The target was a bacterial formyl transferase N-terminal domain-containing protein, shown here as what may be a single domain: MNSYDFVFLLSCQEIIKKEHLRLNRHNLVVHASALPQGKGWSPLTWQILEGKSRIPVTLFEAAEHVDAGRIYLQEELSFDGTELIDELRAAVGEATCSLCLAFMRDYPHILQKARAQEGAESFYPRRRPEDSRLDLDQTLRAQINLLRVVDNERYPAFFDWKGKRYRLLIQKDESSPE

The starting design was a 71-residue minibinder: RRSFEEFRRRVRRTLRRLRRRRRRRRRGRDDRAEIRVFEVGGYFIIIVQSVNSEELVEELRAVLKIWREFI

Here is the predicted structure of the unmutated complex.
């Protein structure tokens, strides 16, 4: 009988169901936080909104409870505060690839290195498109981290003015010299 | 959605190329080593079967490189 030793569950937008976990001996997930802190939704976005510049990316065992399994690997990303969502996602994507490859290269020895999550947990709620609303009475500086995490196509920054809704599309000016 | 079908197509093409090159060098072994991708519940699943080898690492790297283009 064929059995899978491990599977990488990437780009998850939903809670992983128990029947999918039963397919394999090990189900591996990557989450951009220092678990057990930052469980839940959109950990990268929430941490940028909180003003963090160093963001851990954790590869861990999926478990029945959300974001609760044993940790195998962790890498820390450093951001300088200028990154927009595409750059943030690319960095986490690169870290995800690095972690998955590292797990595979050290399998099965890596299984002996698993560690329990320790410390206080915290949970990030799901974000909605309305969370990208700009406040016209606040400066761009006060809202820069919101502008950094909006997605110009899927959940753009927006505001209302005189009964009309405007979308604000942000991008870097790559033509600017230093 | 359409993005996943394109992802799957590229993964299949790349793996087929890598596996064809390897078949020219070896004789009838290692039928348990494979990588598969599919979509369930809005996420990509990459399944890697048992034997840790340089061939599987090469395949996983290729799949992850493609995956990065779709995130």
């Amino acid at each position: 009988m064929n059995s899978y030793d491990f599977v990488f569950l990437l780009s998850c937008q939903e809670i992983i169901k128990k029947e999918h976990l039963r397919l394999n001996r090990h189900n591996l997930v990557v989450h951009a936080s220092a678990l057990p802190q930052g469980k839940g939704w959109s950990p990268l976005t929430w941490q940028i909104l909180e003003g963090k510049s160093r963001i851990p990316v954790t590869l861990f065992e999926a478990a029945e409870h959300v974001d609760a399994g044993r940790i195998y690997l962790q890498e820390e990303l450093s951001f300088d505060g200028t990154e927009l969502i595409d750059e943030l996602r690319a960095a986490v994507g690169e870290a995800t690839c690095s972690l998955c490859l590292a797990f595979m290269r050290d399998y099965p020895h890596i299984l002996q290195k698993a560690r329990a999550q320790e410390g206080a947990e915290s949970f990030y709620p799901r974000r909605r498109p309305e969370d990208s609303r700009l406040d016209l009475d606040q400066t761009l500086r006060a809202q820069i981290n919101l502008l950094r995490v909006v997605d110009n196509e899927r959940y753009p920054a927006f505001f209302d003015w005189k009964g009309k809704r405007y979308r604000l599309l942000i991008q870097k000016d790559e033509s600017s010299p230093e | 959605r359409r993005s996943f079908e394109e992802f799957r197509r590229r993964v299949r093409r790349t793996l087929r190329r890598l596996r064809r090159r390897r078949r020219r060098r070896r004789r009838g072994r290692d039928d348990r080593a494979e990588i598969r991708v599919f979509e369930v519940g809005g996420y990509f699943i990459i399944i890697v079967q048992s034997v840790n080898s340089e061939e599987l690492v090469e395949e996983l790297r290729a799949v992850l490189k493609i995956w990065r283009e779709f995130i």

The site on the target comprised a strand running from D5 to L10, the loops on either side of it, and a neighbouring helical face that included C97, L101, M104 and R105. The binder's second strand paired with the target strand through backbone hydrogen bonds, while its second helix lay against the helical face. All structures and binding outcomes described here were computed, not measured. Each variant was built from, and compared with, the best design up to that point, called the baseline.

## Variant 1: V48L/R68K

The binder's V48, on the pairing strand, hydrogen-bonded to the backbone of target F6 and touched F6, F8 and M104. Its R68, on the second helix, lay against G93, E94 and C97 and hydrogen-bonded to the backbone of A90.

With V48L/R68K, predicted affinity stayed about level, and neither change was kept. L48 made the same contacts as valine. K68 gave up the bond to A90 and formed a salt bridge with E94, so the polar gains and losses may have roughly cancelled.

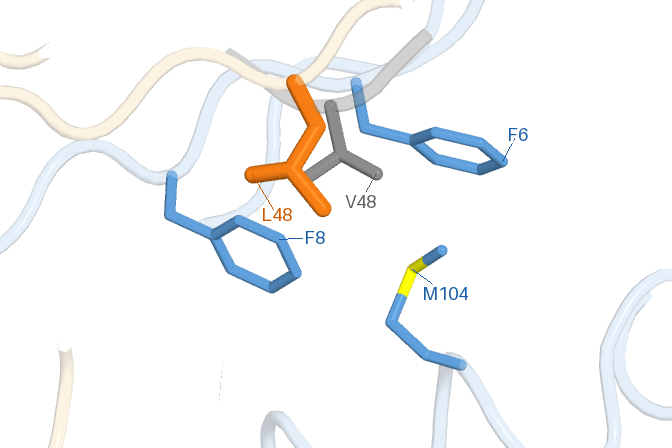
V48L beside target F6, F8 and M104, with the old side chain in gray, the new one in orange and target residues in blue. These views use one predicted model apiece and draw its polar contacts as dashes; a bond that most other predictions lack is treated as absent in the text.

## Variant 2: I47L

Binder I47, also on the pairing strand, rested against target Y4 and V7. When I47L was made, modelled binding was essentially untouched, and the baseline stood. Leucine reached the same residues, suggesting that either of these equally sized hydrophobic side chains could cover the patch.

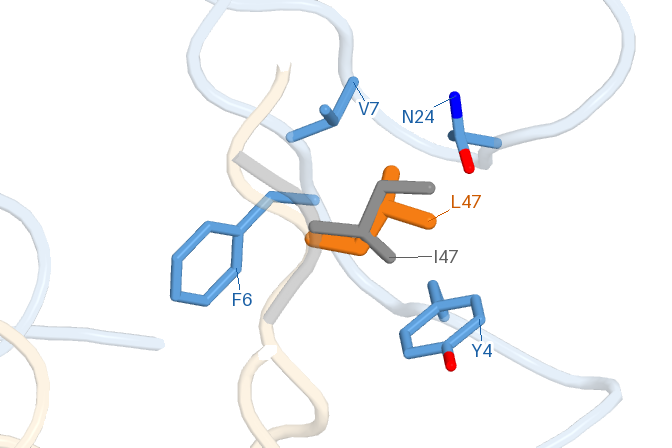
I47L with target Y4, F6, V7 and N24.

## Variant 3: F44Y

Binder F44 met the target through a backbone hydrogen bond with L10. For the F44Y variant, the predicted strength of binding persisted, and the change was not adopted. Tyrosine retained that bond, as one might expect when the added hydroxyl is far from the main-chain atoms making the contact.

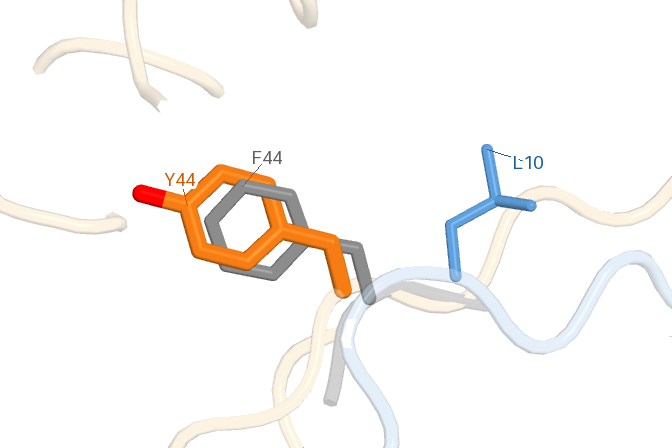
F44Y next to target L10.

## Variant 4: Y43S/V48I

Binder Y43, at the start of the pairing strand, leaned on target C12. V48 sat against F6, F8 and M104, with its backbone bonded to F6.

The model marked Y43S/V48I as affinity-enhancing, and it became the baseline. S43 still touched C12 and added hydrogen bonds to the backbone of S11 and Q13. I48 stayed against F6 and F8, lost M104, and extended the backbone pairing to D5. A small polar residue may have fitted the target loop more closely than a ring, and β-branched isoleucine suits a strand, but neither change was tested alone.

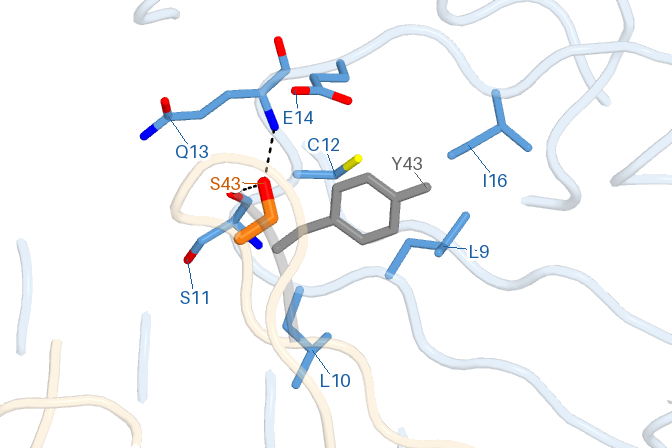
Y43S beside the target segment from L9 to E14, including S11, C12 and Q13.

## Variant 5: R61K

Binder R61, on the second helix, touched target L101 and placed its positive charge near that of R105. With R61K, affinity was predicted to stay put, so arginine remained. Lysine preserved both the L101 contact and the like-charge pairing, which probably left little to distinguish the two.

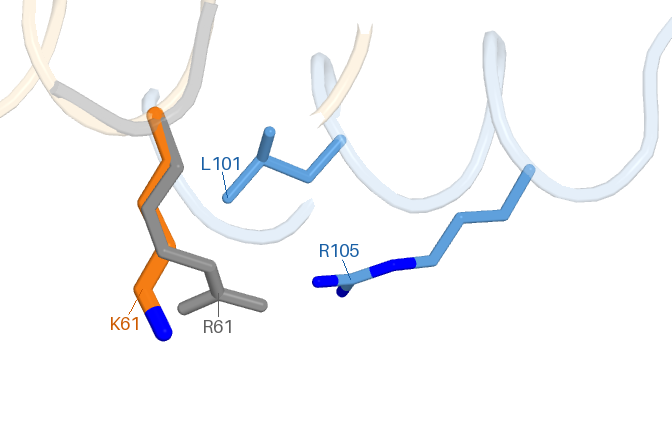
R61K near target L101 and R105.

## Variant 6: I47W/R61W

In the baseline, binder I47 covered target Y4 and V7, and R61 lay on L101 close to R105. When both became tryptophan, predicted binding was compromised, and the pair was discarded.

W47 lost the Y4 contact and only grazed F6, V7 and N24, whereas W61 lay against C97 and L101. The poor seating of the large ring at 47 was a plausible cause, although a cost from W61 could not be excluded.

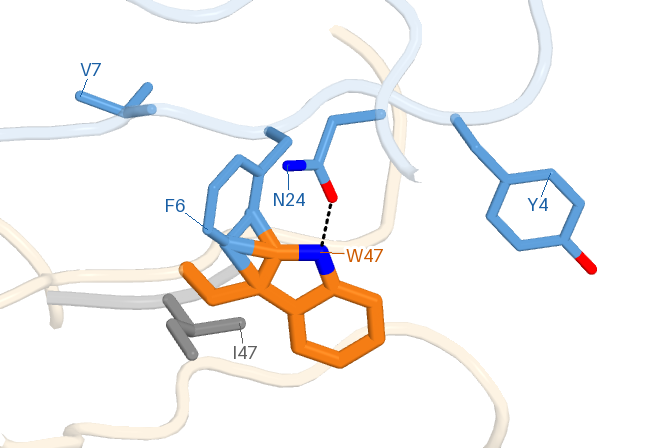
I47W with target Y4, F6, V7 and N24.

## Variant 7: L64D

Binder L64, on the second helix, nestled against target C97 and L101. For the L64D variant, computed binding strength shrank sharply, and leucine was retained.

The model could not place this binder reliably, so there were no new contacts to interpret. Aspartate would probably have had to shed water to sit on a nonpolar surface with no compensating charge. It is also a poorer helix former than leucine.

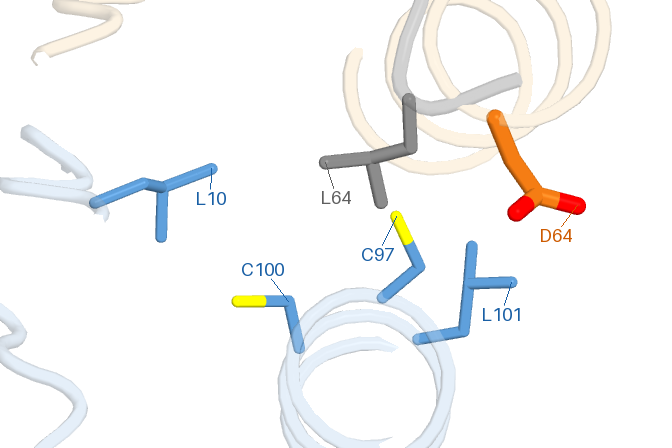
L64D among target L10, C97, C100 and L101.

## Variant 8: N52V

Binder N52, in the loop after the pairing strand, touched target M104 and hydrogen-bonded to the backbone of M104 and Y107. N52V came out as affinity-enhancing in the prediction and was carried into the baseline.

Valine gave up the hydrogen bonds and settled against F6, M104 and Y107. Covering this largely hydrophobic cluster was apparently worth more than polar bonds that water could also supply.

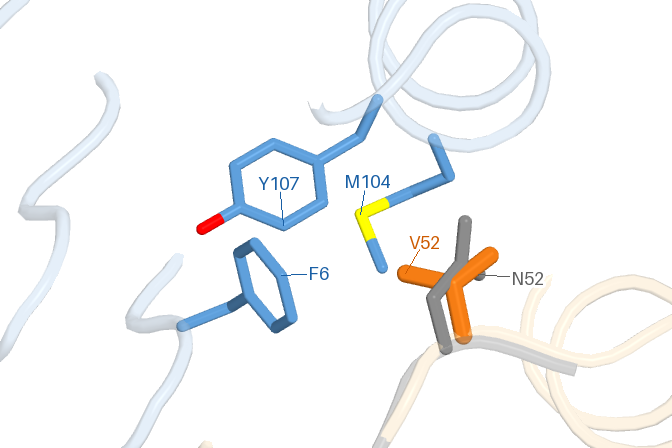
N52V against target F6, M104 and Y107.

## Variant 9: I46N/S50T

Binder I46, in the middle of the pairing strand, shared a backbone hydrogen bond with target F8. S50, in the following loop, made a backbone hydrogen bond to D5. With I46N/S50T, predicted affinity fell steeply, and both changes were dropped.

T50 kept its bond to D5, but N46 lost the bond to F8 and merely brushed F6 and V7. Binder I48 also lost its pairing with D5. Asparagine favors strands much less than isoleucine does and may have loosened the shared sheet, though its effect was not separated from that of T50.

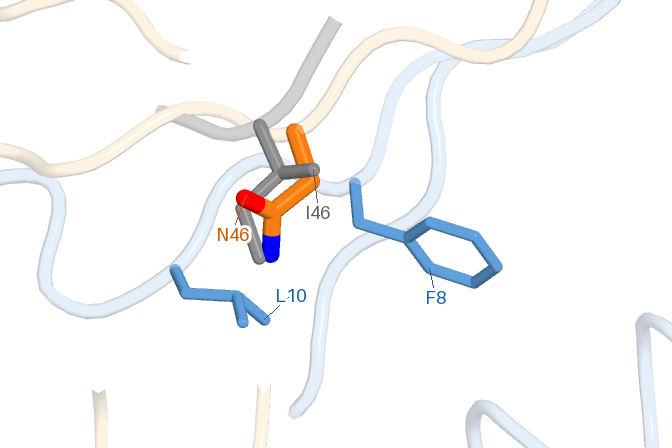
I46N near target F8 and L10.

## Variant 10: F44K

Binder F44 was still joined to target L10 through its backbone. When F44K was made, modelled binding was largely unaffected, and the baseline did not move. Lysine maintained the same bond. Since a flexible, charged residue served about as well as either aromatic, this side chain probably contributed little to the interface.

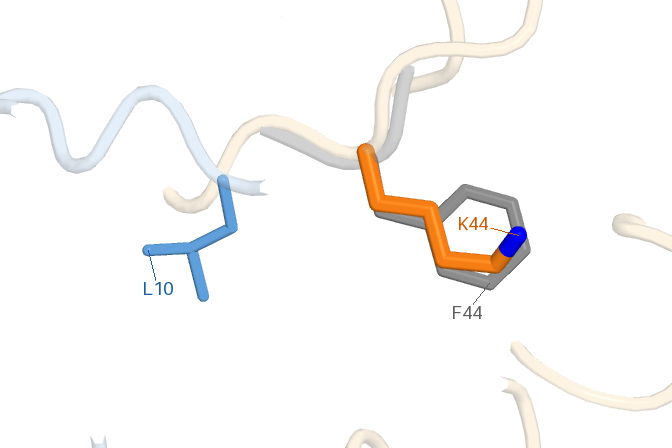
F44K next to target L10.

## Variant 11: Q49M

Binder Q49, at the end of the pairing strand, lay against target Y4. For the Q49M variant, the expected strength of binding diminished, so glutamine stayed. Methionine also touched Y4, and the contacts did not explain the decline.

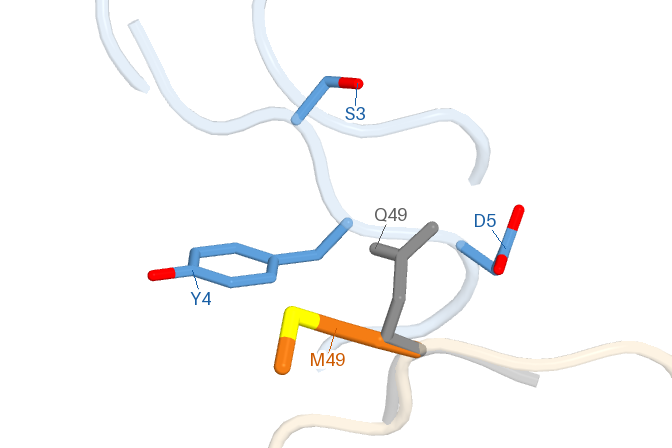
Q49M beside target S3, Y4 and D5.

## Variant 12: L60F

Binder L60, on the second helix, reached between the target's strand and helix to touch F8, L101 and M104. The model rated L60F affinity-neutral, and it was not carried forward. Phenylalanine kept F8 and M104 but exchanged L101 for C100. The hollow seemed able to accept a larger hydrophobic group without rewarding the extra bulk.

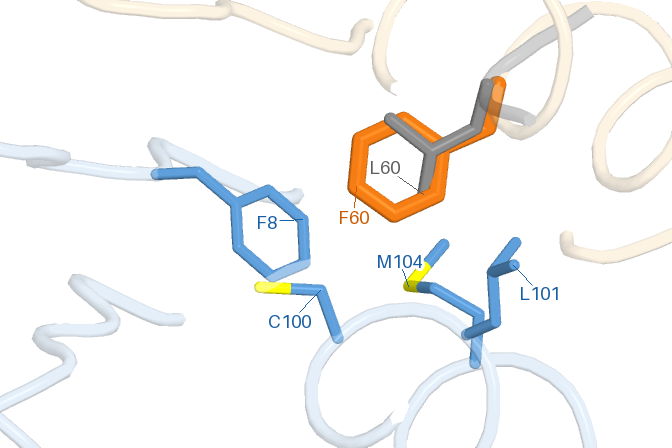
L60F among target F8, C100, L101 and M104.

## Variant 13: I47L/S50G

Binder I47 rested on target Y4 and V7, and the backbone of S50 bonded to D5. With I47L/S50G, predicted affinity increased, and this became the baseline.

Both new residues kept those contacts, while binder F44 lost its backbone bond with L10, so the contacts alone did not account for the gain. I47L had been neutral in an earlier baseline, which pointed tentatively to glycine easing the turn out of the strand. S50G was never tried alone, however, and the changes may have acted together.

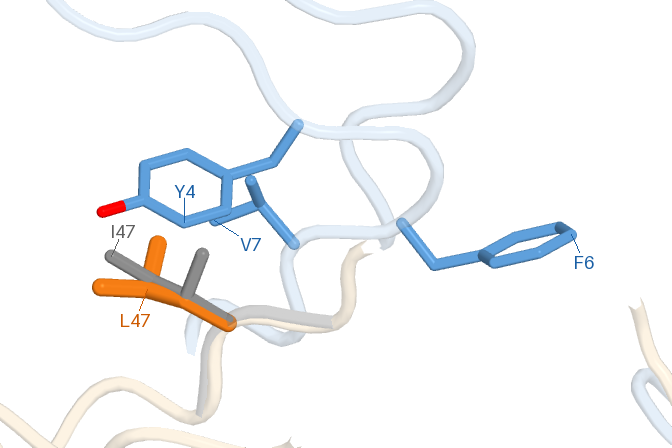
I47L with target Y4, F6 and V7.

## Variant 14: R61E

Binder R61 still touched target L101, with its charge close to R105. When R61E was made, computed binding remained much the same, and the change was left out.

Glutamate held the L101 contact and replaced the like-charge pairing with a salt bridge to R105. Water may have screened these charges, which would explain why arginine, lysine and glutamate behaved alike.

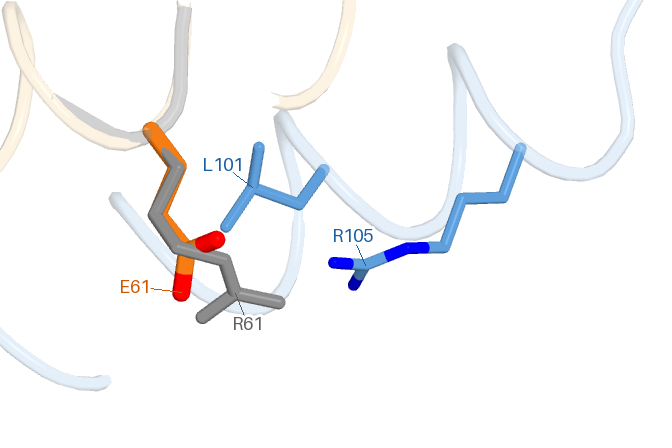
R61E near target L101 and R105.

## Variant 15: F44M/L60G

In this baseline, binder F44 only skimmed target F8 and L10, while L60 sat against F8 and L101. For the F44M/L60G variant, predicted binding strength dropped greatly, and the baseline was retained.

M44 regained the backbone bond with L10, but G60 lost F8 and made only faint contact with L101 and M104. Given the earlier tolerance at 44, L60G was the likelier cause, though it was not isolated. Glycine would both empty the hydrophobic hollow and tend to destabilize the helix.

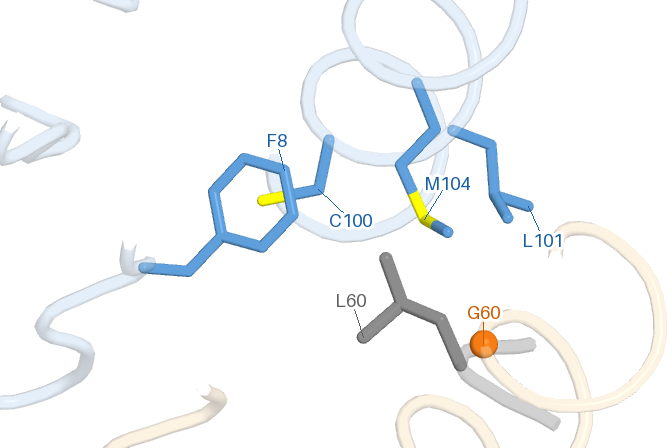
L60G among target F8, C100, L101 and M104.

## The final design

The best design overall was variant 13, which carried Y43S/I47L/V48I/S50G/N52V. It was predicted to bind far better than the starting design, with a confidently modelled interface.

Its sequence was: RRSFEEFRRRVRRTLRRLRRRRRRRRRGRDDRAEIRVFEVGGSFIILIQGVVSEELVEELRAVLKIWREFI

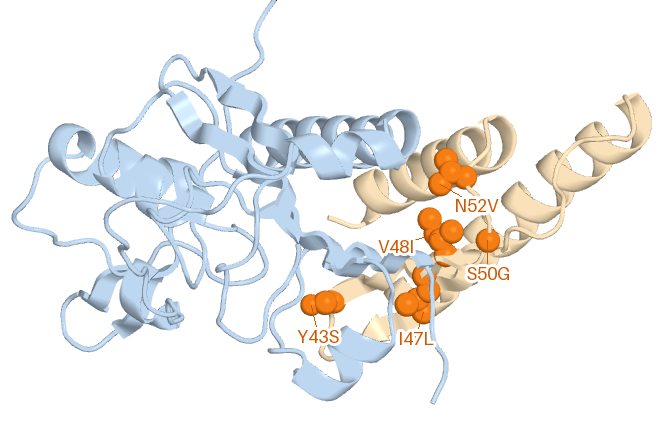
The whole final complex, with the target in pale blue, the binder in pale orange and side chains that differ from the start as orange spheres.

## What the predictions favored

The predictions favored a binder strand paired with the target's backbone from D5 to F8, using strand-compatible hydrophobic residues: isoleucine at binder positions 46 and 48, and leucine or isoleucine at 47 over target Y4 and V7. At the strand's ends, serine at 43 and glycine at 50 belonged to improved designs, each alongside another change. The clearest single gain came from a small hydrophobic residue, valine, at 52 against target F6, M104 and Y107.

On the binder helix, the model favored substantial nonpolar side chains: leucine or phenylalanine at 60, and leucine at 64 over target C97 and L101. Binder W67 also covered target L10, G93, T96 and C97, but was never varied. Position 44 tolerated quite different side chains and 61 accepted either charge, while new salt bridges brought no clear predicted benefit.

The changes to avoid were aspartate at 64 and, less severely, methionine at 49. Glycine at 60, asparagine at 46 and tryptophan at 47 were also suspect, although each was tested only as part of a pair.